Side chain changes in a minibinder against a Planctomycetia sigma-70 region 2 protein

The target is an RNA polymerase sigma-70 region 2 domain-containing protein from Planctomycetia, or possibly one domain of it: MTVETSKSLLDRLRSRPDDQMSWRRFAGLYAPLIRRWLVGQGTPDADAEDLAQEILMVIFRELPGFDHNGRKGAFRTWIRTVTVNRLRGYWRSRRVGAVSGMEERLALLEAEDGEPGRAWDREHDEHVVAQVMKLVEPEFAPSTWRAFRRTVVDGLSAAEAAAELGLTPNAVLIAKSRVLRRLREEVRGLVP

The starting design is a 93-residue minibinder: MLKEMKKMMRKIVAVQALIRNAENLDELVEILEDFIYRYEDELKKLSEDEAIEVLEEMAERLTKIYMDDDKKIRKELKKEARKLVKKFFKELS

Folding the sequences together gives this model.
């Protein structure tokens, strides 16, 4: 356990493995993404559901010992690796003997510089950000959240958002900064 | 289509703001470079002038988010965006 209190989802899971709320949040975040990846590789829907649960259990069991060594993107790479390893097991259990080209395709998914891996990484980051925004939104007053969305998402200047929302420009800047800080903290370690 | 590419760029800028801090021009240029690298297949479908329009708007949005719309930074980042797009299309030929 770290000496400092951490607010990121990843840090809470690593330091307090019995935190059921953080695990439910994590599972809700990642289950749909992993299921989509598995289906995209040819896994039938029912099998993809079972495999996604197995992958989440591996993550649950191994995350407290996970050490990214400060490497950018290490967590999403690890998730990709766990997923590919389960796909290997799935394909072996369904077929006697090697499936032609299967290992080469799975190796490309694991490679950081390969296009299939980059596509998963893009999908991962977009998915995680979208889901974390939903999870964090209730922590803020509606006007604060709206100031953030109108500036960062919709592209208004602080002055334009202030006029629209009945705030001062400084209040909009403060709201934007508070929401961004909280969101960046929550995703820390999950995305690069 | 230019409209669809701009819509995608705006979403990506919002995502970028959530996952990455930037404190100076050089770091903002890196964000533009990363965008070009990650979305080159989409950018190839545009004319050079259309891609310049996309990246200059991206530069404007990044400056609003990270630099409180500082006029000097906005001007310089738009100039860098144009240079990056021109380099990208030259390398395609």
């Amino acid at each position: 356990m770290t000496v400092e209190t951490s607010k990121s989802l990843l840090d809470r899971l690593r330091s307090r493995p019995d935190d059921q709320m953080s695990w439910r949040r994590f599972a809700g975040l990642y289950a749909p993404l992993i299921r989509r990846w598995l289906v995209g590789q040819g896994t039938p829907d029912a099998d993809a559901e079972d495999l996604a649960q197995e992958i989440l259990m591996v993550i649950f069991r191994e995350l407290p010992g996970f050490d990214h060594n400060g490497r950018k993107g290490a967590f999403r790479t690890w998730i990709r690796t766990v997923t590919v390893n389960r796909l290997r097991g799935y394909w072996r259990s369904r077929r006697v003997g090697a499936v032609s080209g299967m290992e080469e395709r799975l190796a490309l998914l694991e490679a950081e510089d390969g296009e299939p891996g980059r596509a998963w990484d893009r999908e991962h980051d977009e998915h995680v950000v979208a889901q974390v925004m939903k999870l964090v939104e209730p922590e803020f007053a509606p006007s604060t959240w709206r100031a953030f969305r109108r500036t960062v998402v919709d592209g208004l200047s602080a002055a334009e958002a202030a006029a629209e929302l009945g705030l001062t420009p400084n209040a909009v800047l403060i709201a934007k900064s508070r929401v961004l800080r909280r969101l960046r903290e929550e995703v820390r370690g999950l995305v690069p | 289509m230019l409209k669809e590419m701009k819509k995608m760029m705006r979403k990506i800028v919002a995502v970028q703001a959530l996952i990455r801090n930037a404190e100076n021009l050089d770091e903002l240029v890196e964000i533009l470079e990363d965008f070009i690298y990650r979305y080159e297949d989409e950018l190839k479908k545009l004319s050079e002038d259309e891609a310049i329009e996309v990246l200059e708007e991206m530069a404007e949005r990044l400056t609003k988010i990270y630099m409180d719309d500082d006029k000097k930074i906005r001007k310089e980042l738009k100039k860098e965006a144009r240079k990056l797009v021109k380099k990208f299309f030259k390398e395609l030929s």

The site lies mostly in the target's C-terminal half. The binder's first helix sets Leu18 against a hydrophobic patch of target Val129, Met133, Phe148, Leu180 and Leu183, with target Arg184 nearby. Its second helix faces a charged stretch around target Arg118, Arg122 and Asp125, and its third reaches target Val152 and Gly155. All structures and outcomes here are computed, not measured. Each variant is built on and compared with the current lead, which at first is the starting design.

Variant 1, Tyr39Phe + Ile65Pro, ranks far worse. In the starting design, Tyr39 on the second helix rests against target Arg122, and Ile65 on the third against target Val152. The variant cannot be placed reliably on the target, so its contacts are unknown. Proline lacks the backbone NH that a helix needs, which makes it the likelier culprit, but the loss of the tyrosine hydroxyl may also count.

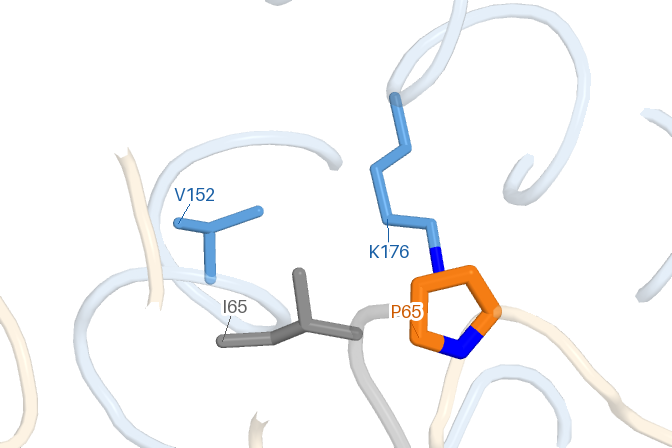
Ile65Pro laid onto the earlier design's pose, with the old side chain in gray, the new one in orange, and target Val152 and Lys176 in blue. Dashes in these pictures mark polar contacts in a single prediction; the discussion ignores those that don't recur across predictions.

Variant 2, Leu18Glu + Tyr39Phe, is predicted to be very harmful. Again no dependable binding arrangement emerges. Glutamate would bring a charge into the hydrophobic patch that Leu18 covers, and taking a carboxylate out of water is costly. That is a plausible cause, although Tyr39Phe appears in both variants so far and cannot be cleared.

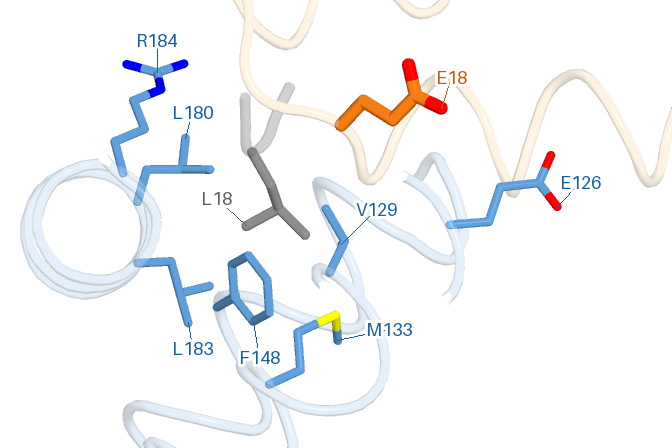
Leu18Glu laid onto the earlier design's pose, among target residues including Val129, Met133, Phe148 and Leu183.

Variant 3, Tyr37Ala + Arg38His, ranks about level with the current lead and is not kept. On the second helix, Tyr37 only grazes target Arg118, and alanine has no lasting contact. Arg38 forms a salt bridge with target Asp125 but also sits near the positive target Arg76. Histidine gives up both and just brushes Arg118, so the lost attraction and the relieved repulsion may roughly cancel.

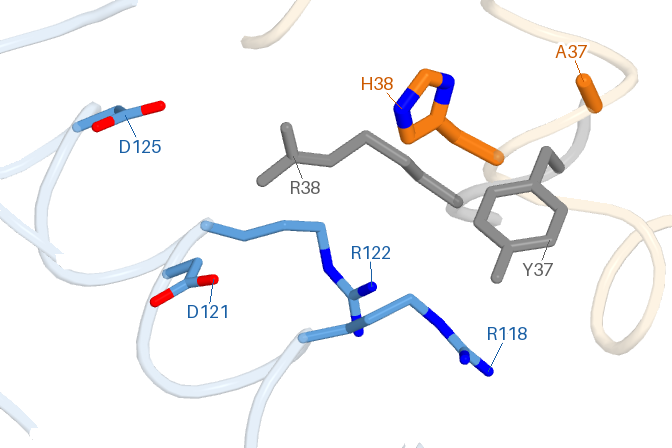
Tyr37Ala and Arg38His with target Arg118, Asp121, Arg122 and Asp125.

Variant 4, Leu18Tyr, comes out far behind in the prediction. Leucine's seat on the hydrophobic patch gives way to a complex too uncertain to read. Tyrosine is larger and carries a polar hydroxyl, and either feature could be the problem.

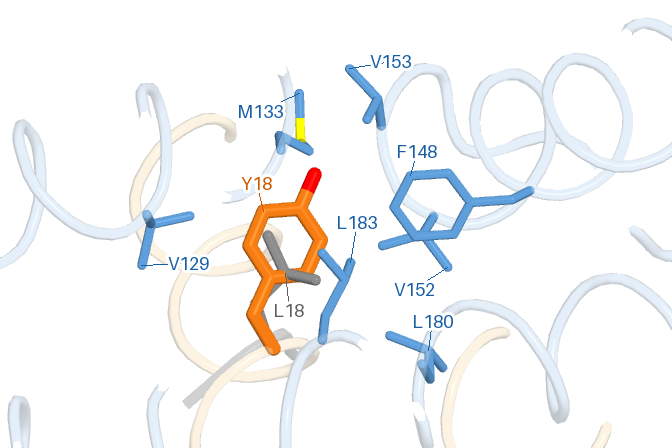
Leu18Tyr with target residues including Val129, Met133, Phe148, Leu180 and Leu183.

Variant 5, Leu18Phe, is predicted to be harmless but no better, so leucine stays. Phenylalanine keeps target Val129, Met133, Phe148 and Leu183 while losing Leu180, and binder Ile19 picks up target Pro192. Since an aromatic ring is tolerated, tyrosine's trouble probably comes from its hydroxyl, which would need a hydrogen-bond partner in these nonpolar surroundings.

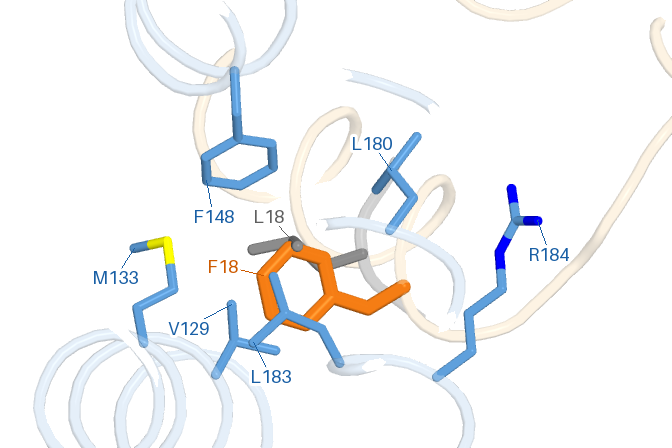
Leu18Phe with target Val129, Met133, Phe148, Leu180, Leu183 and Arg184.

Variant 6, Ile12Tyr + Glu40Gln, ranks far better and becomes the current lead. Position 12, on the first helix, has no consistent target contact before or after. On the second helix, Gln40 lies against target Arg118, where glutamate had no stable partner. Elsewhere, binder Lys11 meets target Glu126, binder Arg38 makes a backbone hydrogen bond to target Arg122, and binder Arg61 bonds to the backbone of target Asp154. Gains on several helices suggest that the whole binder settles differently, but neither change can be credited alone.

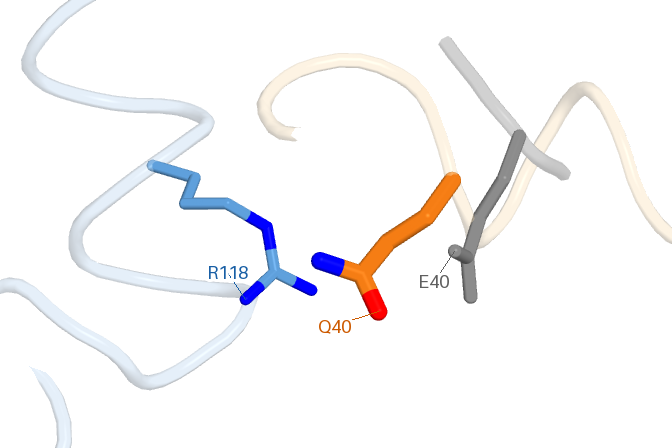
Glu40Gln beside target Arg118.

Variant 7, Asn21Glu + Arg38Asn, comes out ahead in the prediction, and both changes are carried forward. In the loop after the first helix, Asn21 hardly reaches target Arg184, whereas Glu21 lies against it and forms a salt bridge. Asn38 keeps the backbone hydrogen bond to target Arg122 without holding a positive charge near target Arg76. Both changes make electrostatic sense, and together they appear to outweigh the loss of binder Arg61's bond to target Asp154.

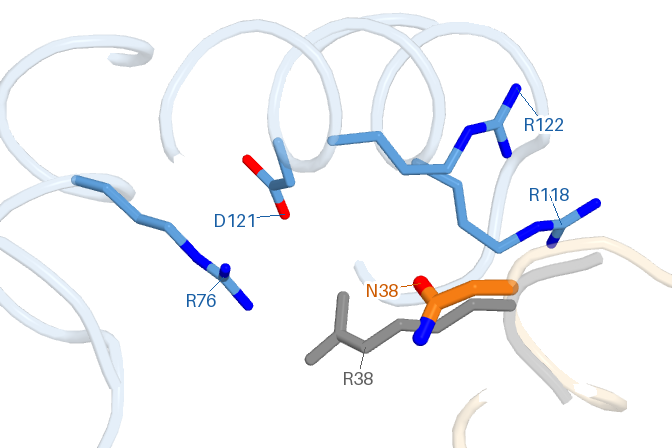
Arg38Asn with target Arg76, Arg118, Asp121 and Arg122.

Variant 8, Ala17Gly + Ile19Gly, is predicted to be harmful. Gly17 retains the backbone hydrogen bond to target Arg184, but Gly19 only skims target Val191, which isoleucine packed against. Binder Leu18 shifts from target Leu180 and Leu183 toward Val152, and the salt bridge from binder Glu21 disappears. The glycines probably remove useful packing and loosen the end of the first helix.

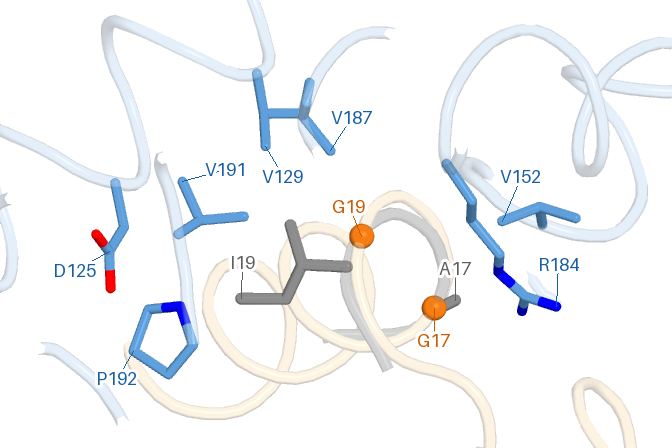
Ala17Gly and Ile19Gly with target residues including Arg184, Val187, Val191 and Pro192.

Variant 9, Arg20Glu + Asp41Ala, leaves the ranking essentially unchanged and is set aside. Loop position 20 trades a backbone hydrogen bond to target Arg184 for a salt bridge with target Lys72. On the second helix, Ala41 loses aspartate's salt bridge with target Arg118, but also its repulsion from target Glu115. These look like even exchanges.

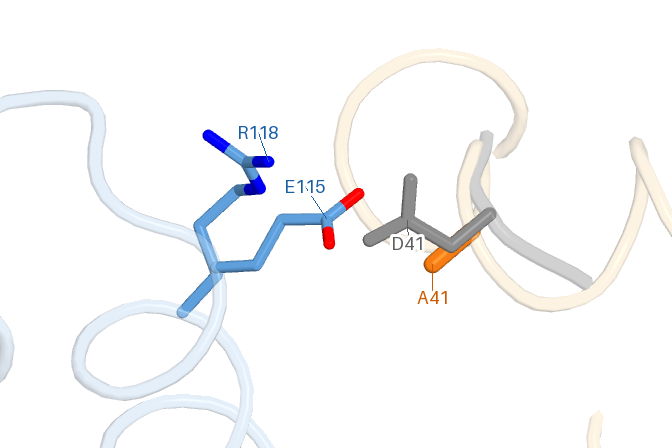
Asp41Ala with target Glu115 and Arg118.

Variant 10, Asp41Tyr + Asp68Leu, comes out about even, so the current lead stands. Tyr41 leans on target Glu115 without the charge conflict, at the price of the salt bridge to target Arg118. In the loop after the third helix, Leu68 turns a marginal contact with target Leu173 into hydrophobic packing. Binder Lys64 gains a hydrogen bond to target Gly155 while binder Gln40 leaves Arg118, and the gains and losses seem to balance.

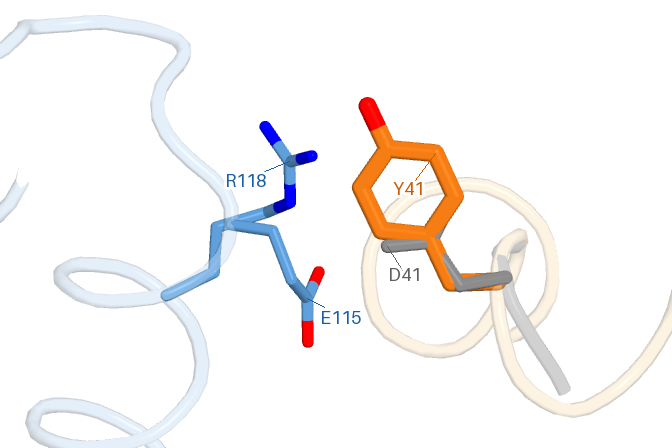
Asp41Tyr with target Glu115 and Arg118.

Variant 11, Leu2Ser, is predicted to be harmless, with no gain to carry forward. Neither side chain engages the target from the beginning of the first helix, which fits the neutral result.

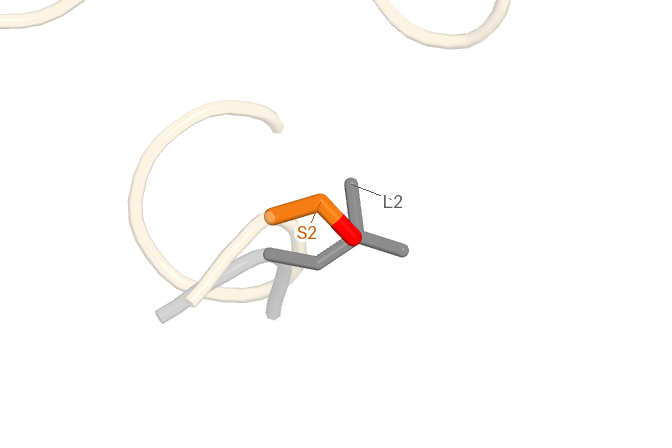
Leu2Ser, with no target residue close enough to be drawn.

Variant 12 makes Leu18Tyr again, now in the updated lead, and ranks far worse. This time the contacts can be read. Tyrosine still meets target Val129, Met133 and Phe148, but it exchanges Leu180 and Leu183 for Val152 and Val153. The hydroxyl may keep the ring from sitting where leucine does. The same outcome in two backgrounds strengthens the case against tyrosine here.

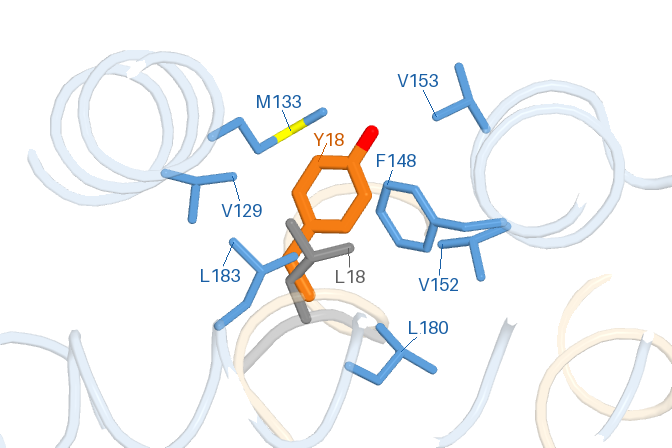
Leu18Tyr with target Val129, Met133, Phe148, Val152, Val153, Leu180 and Leu183.

Variant 13, Glu21Gln + Ile65Val, ranks about the same and is not adopted. Gln21 loses the salt bridge and most of its contact with target Arg184. The shorter Val65 no longer packs against target Val152, though it keeps a backbone hydrogen bond to target Lys176. The contacts do not explain why these losses cost so little, and the result cautions against crediting variant 7 to the salt bridge alone.

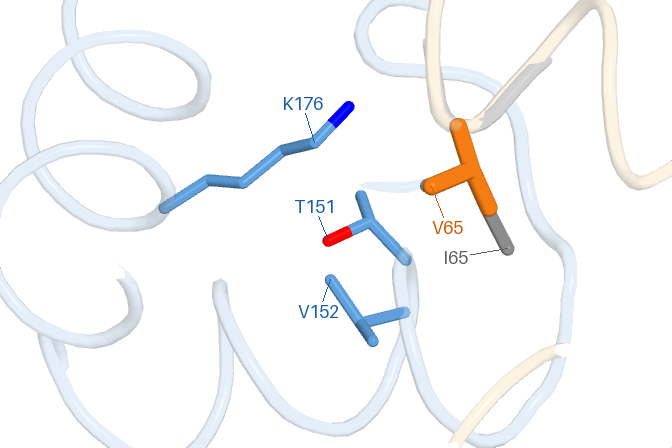
Ile65Val with target Thr151, Val152 and Lys176.

Variant 14, Val15Leu, falls behind in the prediction. On the first helix, Val15 sits against target Asp125 and Glu126, while leucine reaches Asp125 and Val129. One turn along, binder Leu18 lets go of target Leu180 and Leu183 and touches Val152, as in variant 8. The longer side chain may nudge its neighbor out of position.

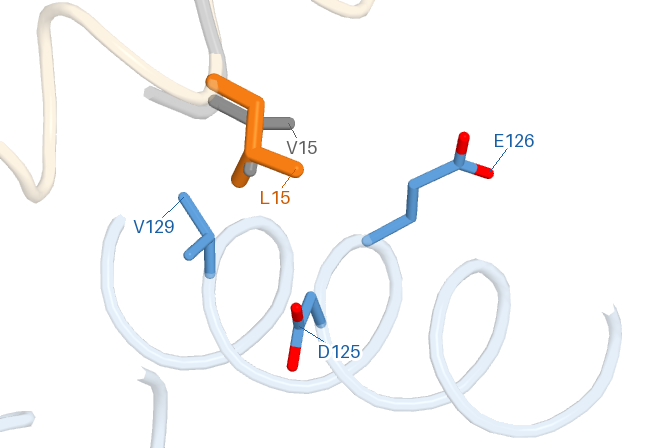
Val15Leu with target Asp125, Glu126 and Val129.

Variant 15, Arg20Val + Gln40Ala, makes no real difference to the ranking, and the current lead stays. Val20 loses the backbone hydrogen bond to target Arg184, and Ala40 no longer reaches target Arg118. Binder Leu18 also loses target Met133 and Phe148, and binder Asp41 its salt bridge, perhaps offset by new contacts with target Val129, Val153 and Pro192. The glutamine's packing therefore seems dispensable. Variant 6 may owe more to removing glutamate or to adding Tyr12.

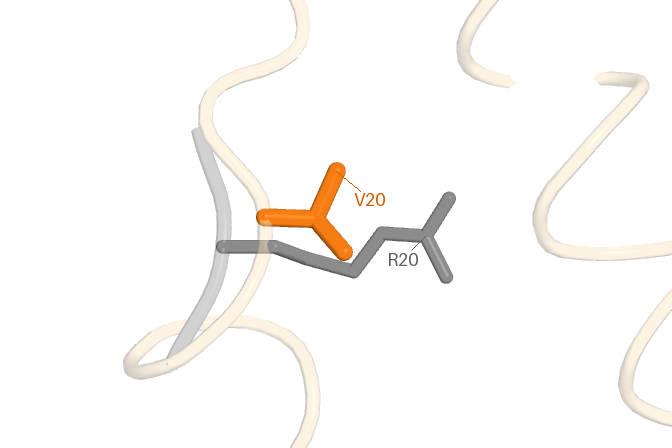
Arg20Val, with no target residue near enough to be drawn.

Variant 16, Leu18Val, is predicted to be helpful and takes over as the current lead. Valine keeps target Val129 and Leu183, gives up Met133, Phe148 and Leu180, and adds a backbone hydrogen bond to target Arg184. Binder Lys64 also gains a bond to the backbone of target Gly155. A compact nonpolar side chain may let the end of the helix sit more snugly, even though it covers less of the patch.

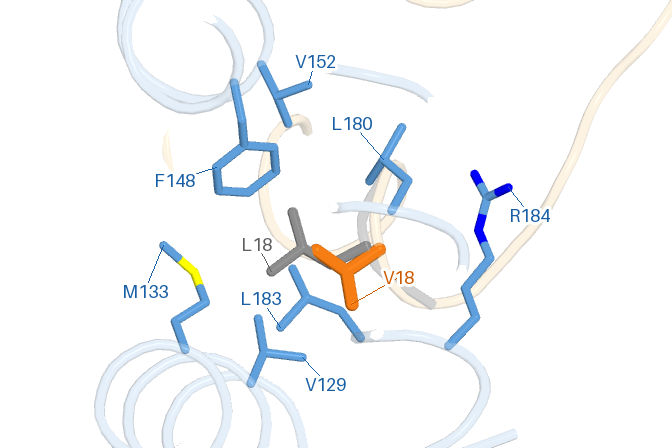
Leu18Val with target residues including Val129, Met133, Phe148, Leu183 and Arg184.

Variant 17, Lys64Gly, comes out level in the prediction and is not kept. From the third helix, lysine hydrogen-bonds to target Gly155, lies against Ser157 and pairs with Glu160. Glycine offers only a backbone hydrogen bond to target Lys176, and binder Val18 loses its bond to target Arg184. The contacts alone would suggest a penalty, so these polar interactions may be worth less than they appear.

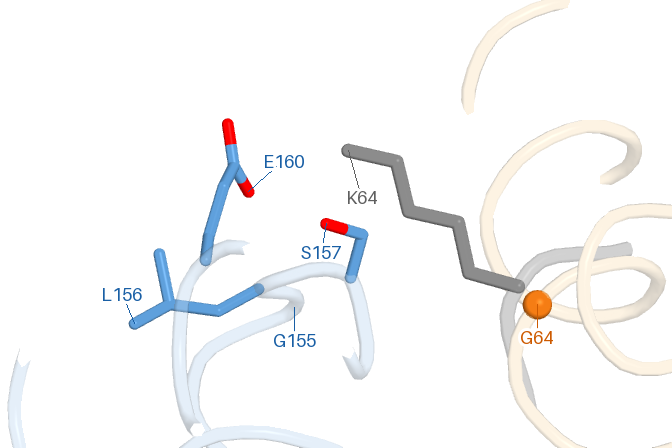
Lys64Gly with target Gly155, Leu156, Ser157 and Glu160.

Variant 18, Ala14Ile + Val18Tyr, ranks far worse. On the first helix, Ile14 touches target Val153 just as alanine does. Tyr18 keeps valine's contacts and adds target Met133 and Val187, while binder Ile19 loses target Val129. Poorly accommodating the hydroxyl would fit the other tyrosine variants, although the extra bulk at position 14 may contribute.

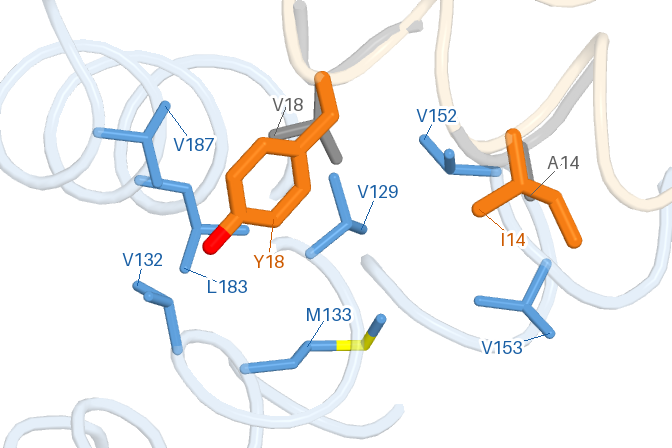
Ala14Ile and Val18Tyr with target residues including Val129, Met133, Val153, Leu183 and Val187.

The best design overall is variant 16, which carries Ile12Tyr + Leu18Val + Asn21Glu + Arg38Asn + Glu40Gln. It ranks far better than the start, and its interface is predicted with confidence.

Its sequence is: MLKEMKKMMRKYVAVQAVIREAENLDELVEILEDFIYNYQDELKKLSEDEAIEVLEEMAERLTKIYMDDDKKIRKELKKEARKLVKKFFKELS

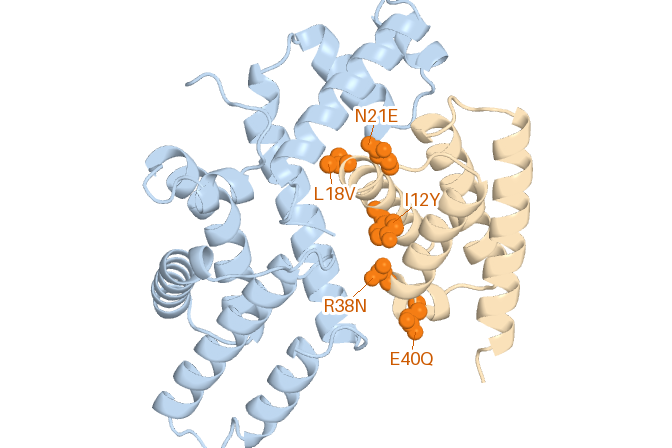
The whole final complex, with the target in pale blue, the binder in pale orange, and side chains that differ from the start as orange spheres.

Against this target, the predictions favor a binder anchored by the end of its first helix. Binder position 18 should be nonpolar and meet target Val129 and Leu183. Valine ranks above leucine, phenylalanine is tolerated, and every variant with tyrosine or glutamate there falls far behind. Around it, the favored arrangement has valine rather than leucine at 15, Ala14 against target Val153, and Ala17 and Ile19 rather than a pair of glycines.

Along the charged part of the site, the predictions favor neutral side chains at binder positions 38 and 40, near target Arg122 and Arg118. Asn38 comes with Glu21 facing target Arg184, and Gln40 with Tyr12, so the evidence supports each as a pair. Binder positions 2, 20, 37, 41, 64 and 68 accept the substitutions tried with little predicted effect. On the third helix, isoleucine or valine serves at position 65, and proline is best avoided.